# Nanobody interface with a bacterial DUF488 domain-containing protein

Target sequence: MLYTASFYHPDHWVGTAYRISRAHPRGQRTNWETQPFLYPSRQLLTEYRDGDVDFAGLTERYREELRTNYNWEADFQDWLNSLKPDEDYTLLCFEPEGEPCHRRVAAAWLLETLPELKLGQMR

Starting nanobody (VHH): EVQLVESGGGLVQPGGSLRLSCAASGRTFSIEYMAWYRQAPGKGRELVAGINRGGITGYADSVKGRFTISRDNAKNTLYLQMNSLRPEDTAVYYCAAFALTPDEDNPDDYEVDKYWGQGTLVTVSS

The two are predicted to dock like this:
């Protein structure tokens, strides 16, 4: 099943945890894998953080970035094919639970792309 | 290093209003995200509202339509306008800031530091 959670709630992490943001807690022991193909581009993040694009705009452009990575990056396709529907995965970034965050956009995209994968809980 | 100081808490009747303030000082240019949390007696600390540097906001369902978060980047001050207050809003309210700085070992990454204020008590009671 697929989950999303904050770095600050490790009690909500289920199965294999993947950091999908360029940001990580200072000094925290790394109990996660990284998946850079799920990082939003630096340019998109800068525009979002500066207020030049809202969350709807972030969503649209981030989904286009994921589709581009899917189409052109064999290592990303290999990773996607390694995901098993009977195992659990959690996507992590730093935003608190309930706040707008690209981790929910990434989770929705993965569920669309891998239809055998089931939603656990988005936090 | 970032320091946060809350003010504006107090005693108010149900249906009343309060405005909380949180003054940030220190390395405030690194603050990406600020939020209000609250903690009622015997409960965990819960998110109330958050705002990023670009002004994108989020609210807990329990406060949507009643509370408004805002931020003055020039004054490095976070606000929470609380209207239509209810007894269940009684809590210590904490300001939080999330600061992002480049990772020295990996310049493509950022380290996140989380800072808390000391809290301000809001009591909603007849």
């Amino acid at each position: 099943m697929l989950y999303t959670a904050s770095f600050y709630h490790p009690d909500h992490w289920v199965g294999t945890a993947y950091r999908i943001s360029r940001a990580h807690p200072r000094g925290q022991r790394t109990n996660w894998e990284t998946q850079p193909f799920l990082y939003p581009s630096r340019q998109l993040l800068t525009e979002y953080r500066d207020g030049d694009v809202d969350f709807a705009g972030l969503t649209e452009r981030y989904r286009e970035e994921l589709r581009t990575n899917y189409n052109w990056e064999a290592d990303f396709q290999d990773w996607l094919n390694s995901l098993k529907p009977d195992e659990d995965y959690t996507l992590l970034c730093f935003e608190p639970e309930g706040e707008p965050c690209h981790r929910r956009v990434a989770a929705a995209w993965l569920l669309e792309t891998l239809p055998e994968l089931k939603l656990g809980q988005m936090r | 290093e970032v320091q946060l100081v809350e003010s504006g808490g107090g005693l108010v009747q149900p249906g009343g209003s309060l405005r909380l303030s949180c003054a940030a000082s220190g390395r405030t240019f690194s603050i990406e995200y600020m939020a209000w949390y609250r903690q009622a007696p015997g409960k965990g600390r819960e998110l109330v509202a958050g705002i990023n540097r670009g002004g994108i906001t989020g609210y807990a369902d329990s406060v949507k339509g009643r509370f408004t978060i805002s931020r003055d980047n020039a004054k490095n001050t976070l606000y929470l306008q609380m209207n239509s207050l209810r007894p269940e809003d009684t809590a210590v309210y904490y300001c939080a800031a999330f600061a992002l700085t480049p990772d020295e070992d990996n310049p493509d990454d950022y380290e996140v530091d989380k800072y808390w204020g000391q809290g301000t008590l809001v009591t909603v009671s007849s």

## The site

The nanobody's CDR3 runs along target residues R22 to R26, pairing backbone to backbone, and also reaches target Y8, R42 and F94. CDR1, CDR2 and part of the framework face the target helix carrying Y48 and R49 and the loop from F94 to E99. Numbering is sequential along each chain and follows no antibody scheme.

All structures, and all verdicts on whether a change helps, hurts or preserves binding, are computed rather than measured. Each variant changes the binder and is compared with the baseline, the best design up to that point.

## CDR3 flanks, CDR1 and CDR2

After K114L, the binder is predicted to gain affinity over the starting design. Both lysine and leucine rest against target Y8, and a fully nonpolar side chain plausibly suits that ring better. The gain comes even though binder E32 loses its salt bridge to target R49. K114L enters the baseline.

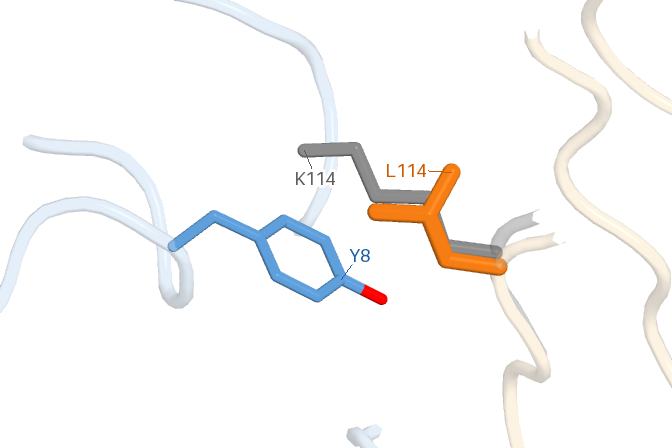
K114L beside target Y8, with the old side chain in gray, the new one in orange and the target in blue. These views use one predicted model apiece and draw its polar contacts as dashes; the text goes by what most predictions agree on, which may be fewer bonds.

The Y33N variant shows poorer predicted binding and is dropped. In CDR1, Y33 lies against target P96 and E99 and hydrogen-bonds to E99. Asparagine keeps the bond but trades that packing for contact with target F94, suggesting that the bond alone cannot replace the ring.

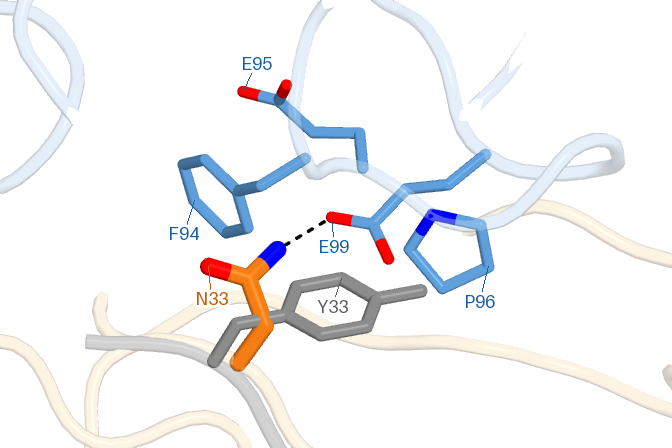
Y33N with target F94, E95, P96 and E99.

The modelled complex with the N52I variant is about as tight as the baseline, so N52 stays. This CDR2 asparagine only grazes target Y48, whereas isoleucine settles against Y48 and R49. The added contact brings no clear benefit.

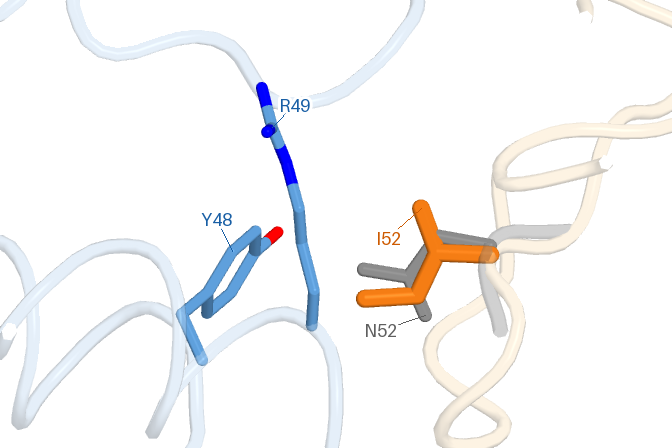
N52I with target Y48 and R49.

With F98L/D113P, the predicted interaction is severely undermined, and neither change is kept. In the baseline, binder F98 nestles among target Y8, F94 and P96, and binder D113 forms a salt bridge with target R26. The variant cannot be placed reliably on the target. Loss of the ring, loss of the charge or proline's constraint on the backbone could each be responsible.

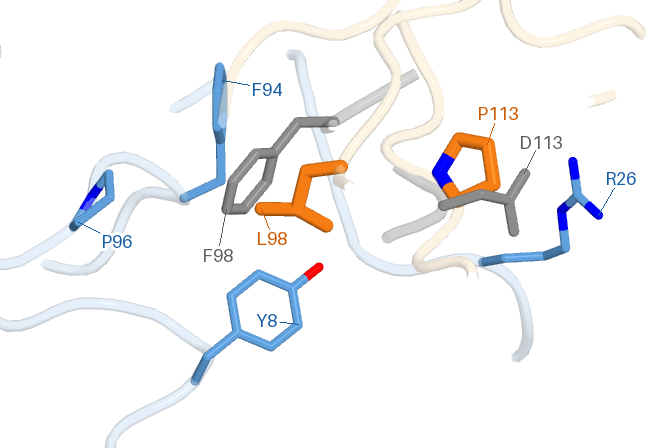
F98L/D113P with target Y8, R26, F94 and P96.

After N52W, the binder is expected to gain affinity. Where asparagine hardly reaches the target, tryptophan spans its helix (Y48, R49) and loop (F94, E95) and donates a hydrogen bond to E99. Isoleucine reaches only the helix, so bridging to the loop may be what matters. Nearby, binder I56 shifts from target D54 to G51. N52W is carried forward.

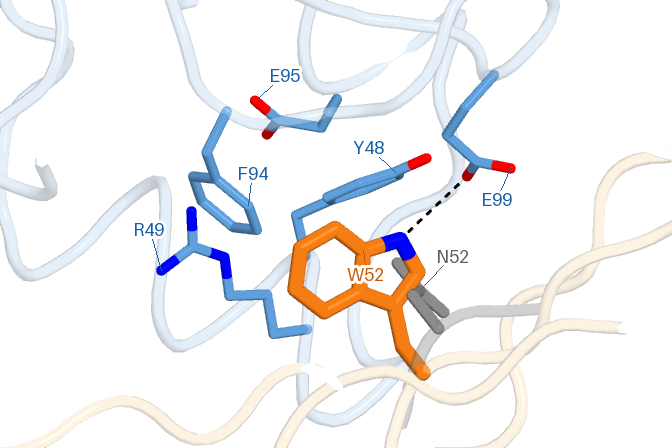
N52W with target Y48, R49, F94, E95 and E99.

## CDR3 along target R22 to R26

The E111A variant shows poorer computed binding and is set aside. Binder E111 lies against target H24 and R26 and forms salt bridges with R26 and R29. Alanine retains only the packing against R26, so the loss could reflect missing charge, reduced surface contact or both.

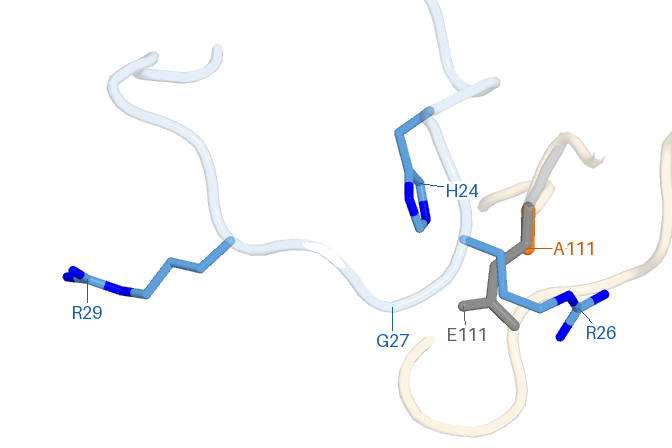
E111A with target H24, R26, G27 and R29.

The complex with the Y110A variant is predicted to hold about as tightly as the baseline, which keeps Y110. Alanine preserves the backbone hydrogen bonds to target R22 and H24 and the contact with A23. The tyrosine ring appears to add little beyond these.

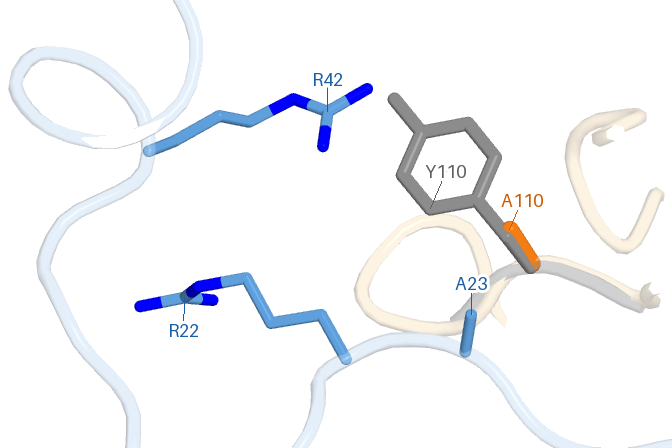
Y110A with target R22, A23 and R42.

Due to V112N, the modelled interaction is greatly weakened, and valine stays. Binder V112 fits among target A23, H24 and F94. Asparagine keeps the backbone bonds to target H24 and R26 and adds a hydrogen bond to Y8, but loses the packing against A23 and H24. The new bond probably fails to repay the cost of putting an amide in a largely nonpolar niche.

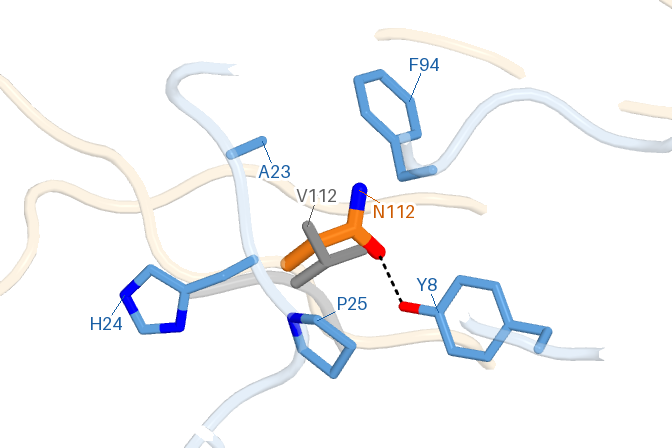
V112N with target Y8, A23, H24, P25 and F94.

## Around the target's F94 to E99 loop

After F29D/Y33R, the binder is predicted to lose affinity, and the pair is dropped. Binder position 29 has no stable target contact in either form. R33 still lies against target P96 and E99 and forms a salt bridge with E99, but binder L47 and F98 both lose contact with P96. Disturbed packing there is a possible cause, although this variant does not separate the two changes.

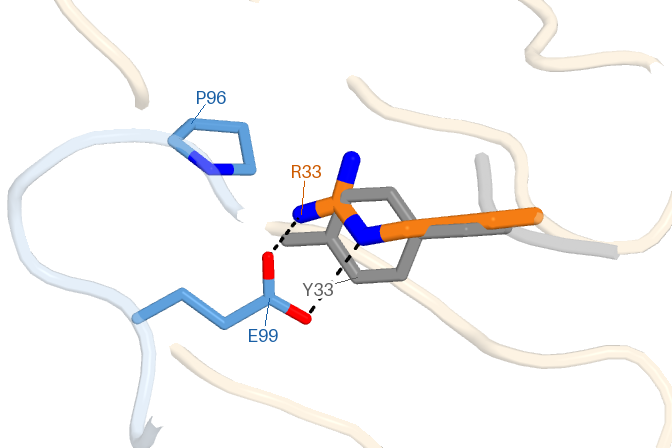
Y33R with target P96 and E99.

The Y33V variant shows much poorer predicted binding and is discarded. Valine touches target F94 but gives up tyrosine's contacts with P96 and E99. Binder Y37 also loses target P96, and binder L47 and W52 lose their hold on E99. Salt bridges gained elsewhere apparently cannot offset this wider loosening.

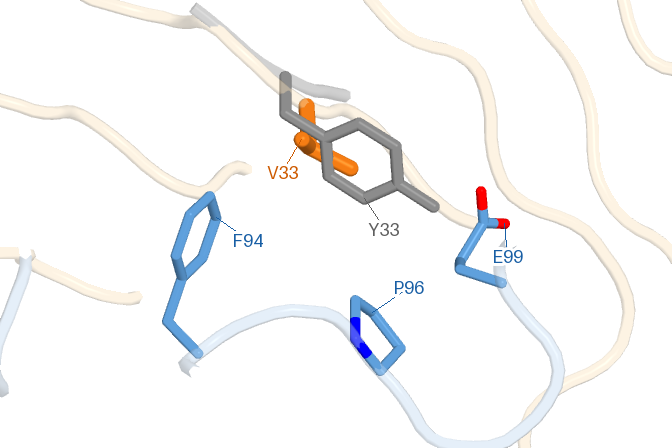
Y33V with target F94, P96 and E99.

The complex with the F98W/D108E variant is computed to be less tight, so the baseline stands. Binder W98 keeps target F94 and P96 but loses Y8. Binder E108 only brushes target R22 and R42, without the salt bridge and backbone hydrogen bond that D108 makes to R42. Both changes conserve chemistry while adding size, and either could explain the loss.

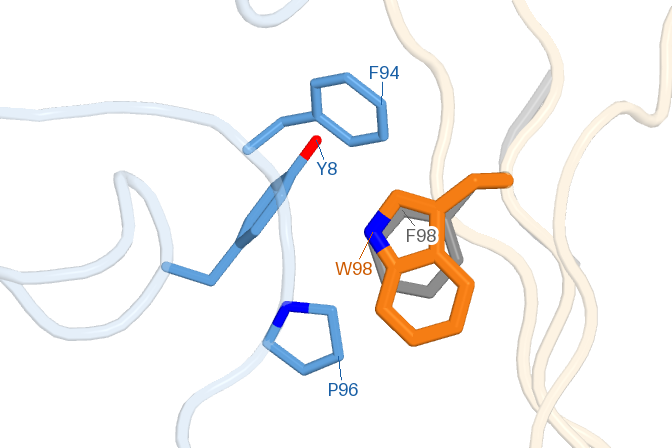
F98W with target Y8, F94 and P96.

With G55D, the predicted interaction is essentially undisturbed. This CDR2 glycine skims target R49, and aspartate finds no lasting partner, so its charge seems to go unused. The change is not kept.

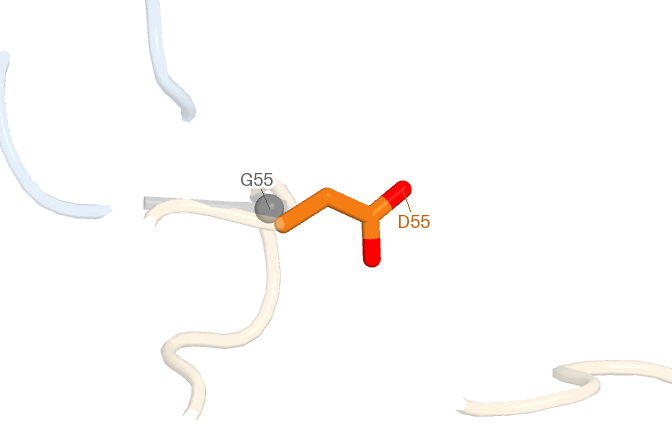
G55D, with no target residue near enough to draw.

After G58R/L100D, the binder is expected to suffer a large loss in affinity, and the baseline is retained. Binder G58 sits at the fringe of target E99 and P100, while binder L100 leans on target F94. No dependable bound structure emerges for the variant. Arginine might crowd the loop, or aspartate might be poorly tolerated beside an aromatic ring, but neither cause is isolated.

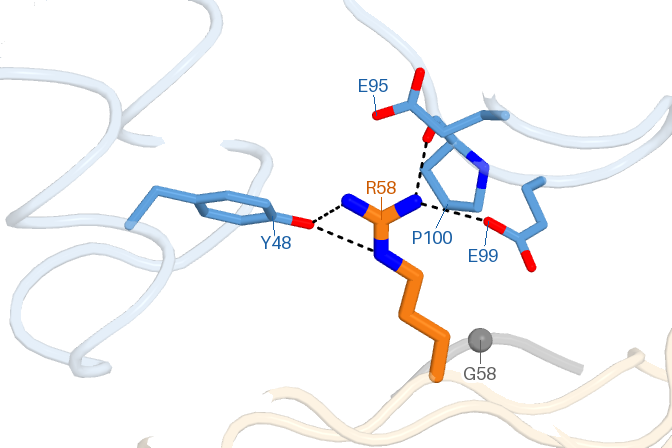
G58R with target Y48, E95, E99 and P100.

## Side chains facing target H24, R42 and E99

The E111W variant shows better predicted binding and becomes the baseline. Tryptophan gives up the salt bridges to target R26 and R29 and lies across H24, P25 and R26. Binder V112 gains contact with target P25 while losing its backbone bond to R26. Taken with E111A, this suggests that the charge is dispensable when a broad side chain covers the loop instead.

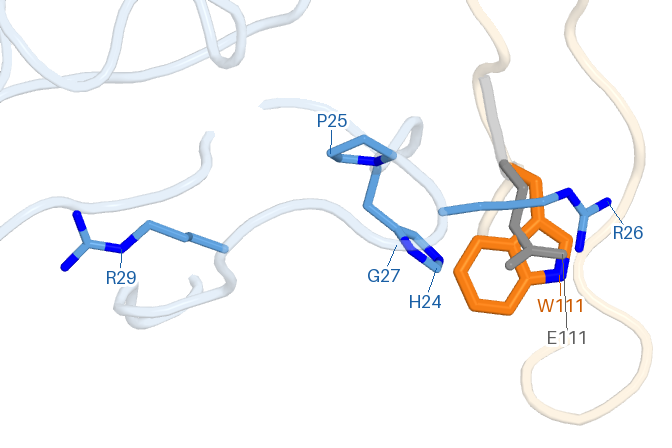
E111W with target H24, P25, R26, G27 and R29.

The modelled complex with the F29D/Y110W variant is tighter than the baseline, and both changes are carried forward. Binder W110 keeps the backbone pairing and, though it loses tyrosine's hydrogen bond to target R42, extends the packing from A23 and R42 to R22 and L45. Binder D109 switches its salt bridge from target R19 to R22, and binder D108 releases R42. Binder D29 makes no stable target contact, so the larger ring is the likelier contributor, but it is not tested alone.

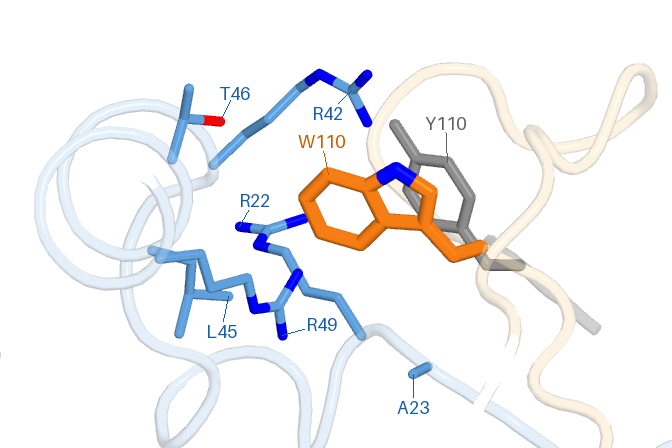
Y110W with target R22, A23, R42, L45, T46 and R49.

Due to Y33F, the predicted interaction is undermined, and tyrosine stays. Phenylalanine preserves the packing against target P96 and E99 but lacks the hydroxyl that bonds to E99. Together with the other changes at binder position 33, this suggests that ring and hydroxyl both contribute.

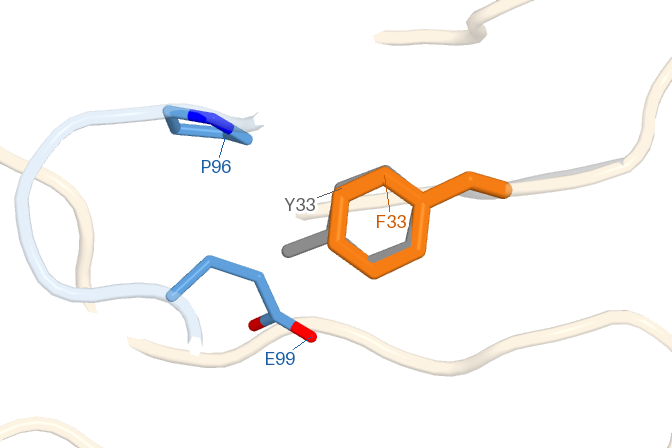
Y33F with target P96 and E99.

## The whole interface

The best design carries F29D/N52W/Y110W/E111W/K114L. It is predicted to bind far better than the starting nanobody, and its interface is modelled with confidence.

Final sequence: EVQLVESGGGLVQPGGSLRLSCAASGRTDSIEYMAWYRQAPGKGRELVAGIWRGGITGYADSVKGRFTISRDNAKNTLYLQMNSLRPEDTAVYYCAAFALTPDEDNPDDWWVDLYWGQGTLVTVSS

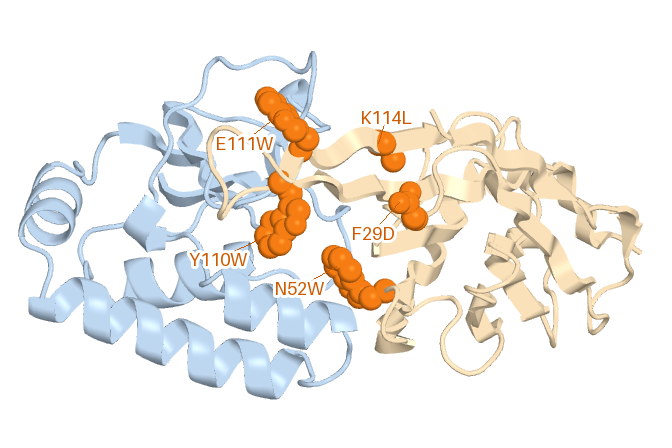
The final complex, with the target in pale blue, the binder in pale orange and the side chains that differ from the start as orange spheres.

The predictions favor a CDR3 that pairs its backbone with target R22 and H24 and covers that loop with large aromatics, W111 and probably W110. Around target Y8 and F94, they favor nonpolar binder side chains: V112 and L114, with F98 and L100 supported only by paired changes. Binder D109 and D113 supply salt bridges to target R22 and R26, though their individual value is untested. At target P96 and E99, the preference is for binder Y33, joined by W52 reaching across from the target helix, each an aromatic that hydrogen-bonds to E99.

The predictions argue against removing the ring or hydroxyl of binder Y33, putting a polar amide at 112 or trimming 111 to alanine. The pairs F98L/D113P, F98W/D108E and G58R/L100D are also best avoided. At this site, a new hydrogen bond or salt bridge seems a poor trade for lost packing.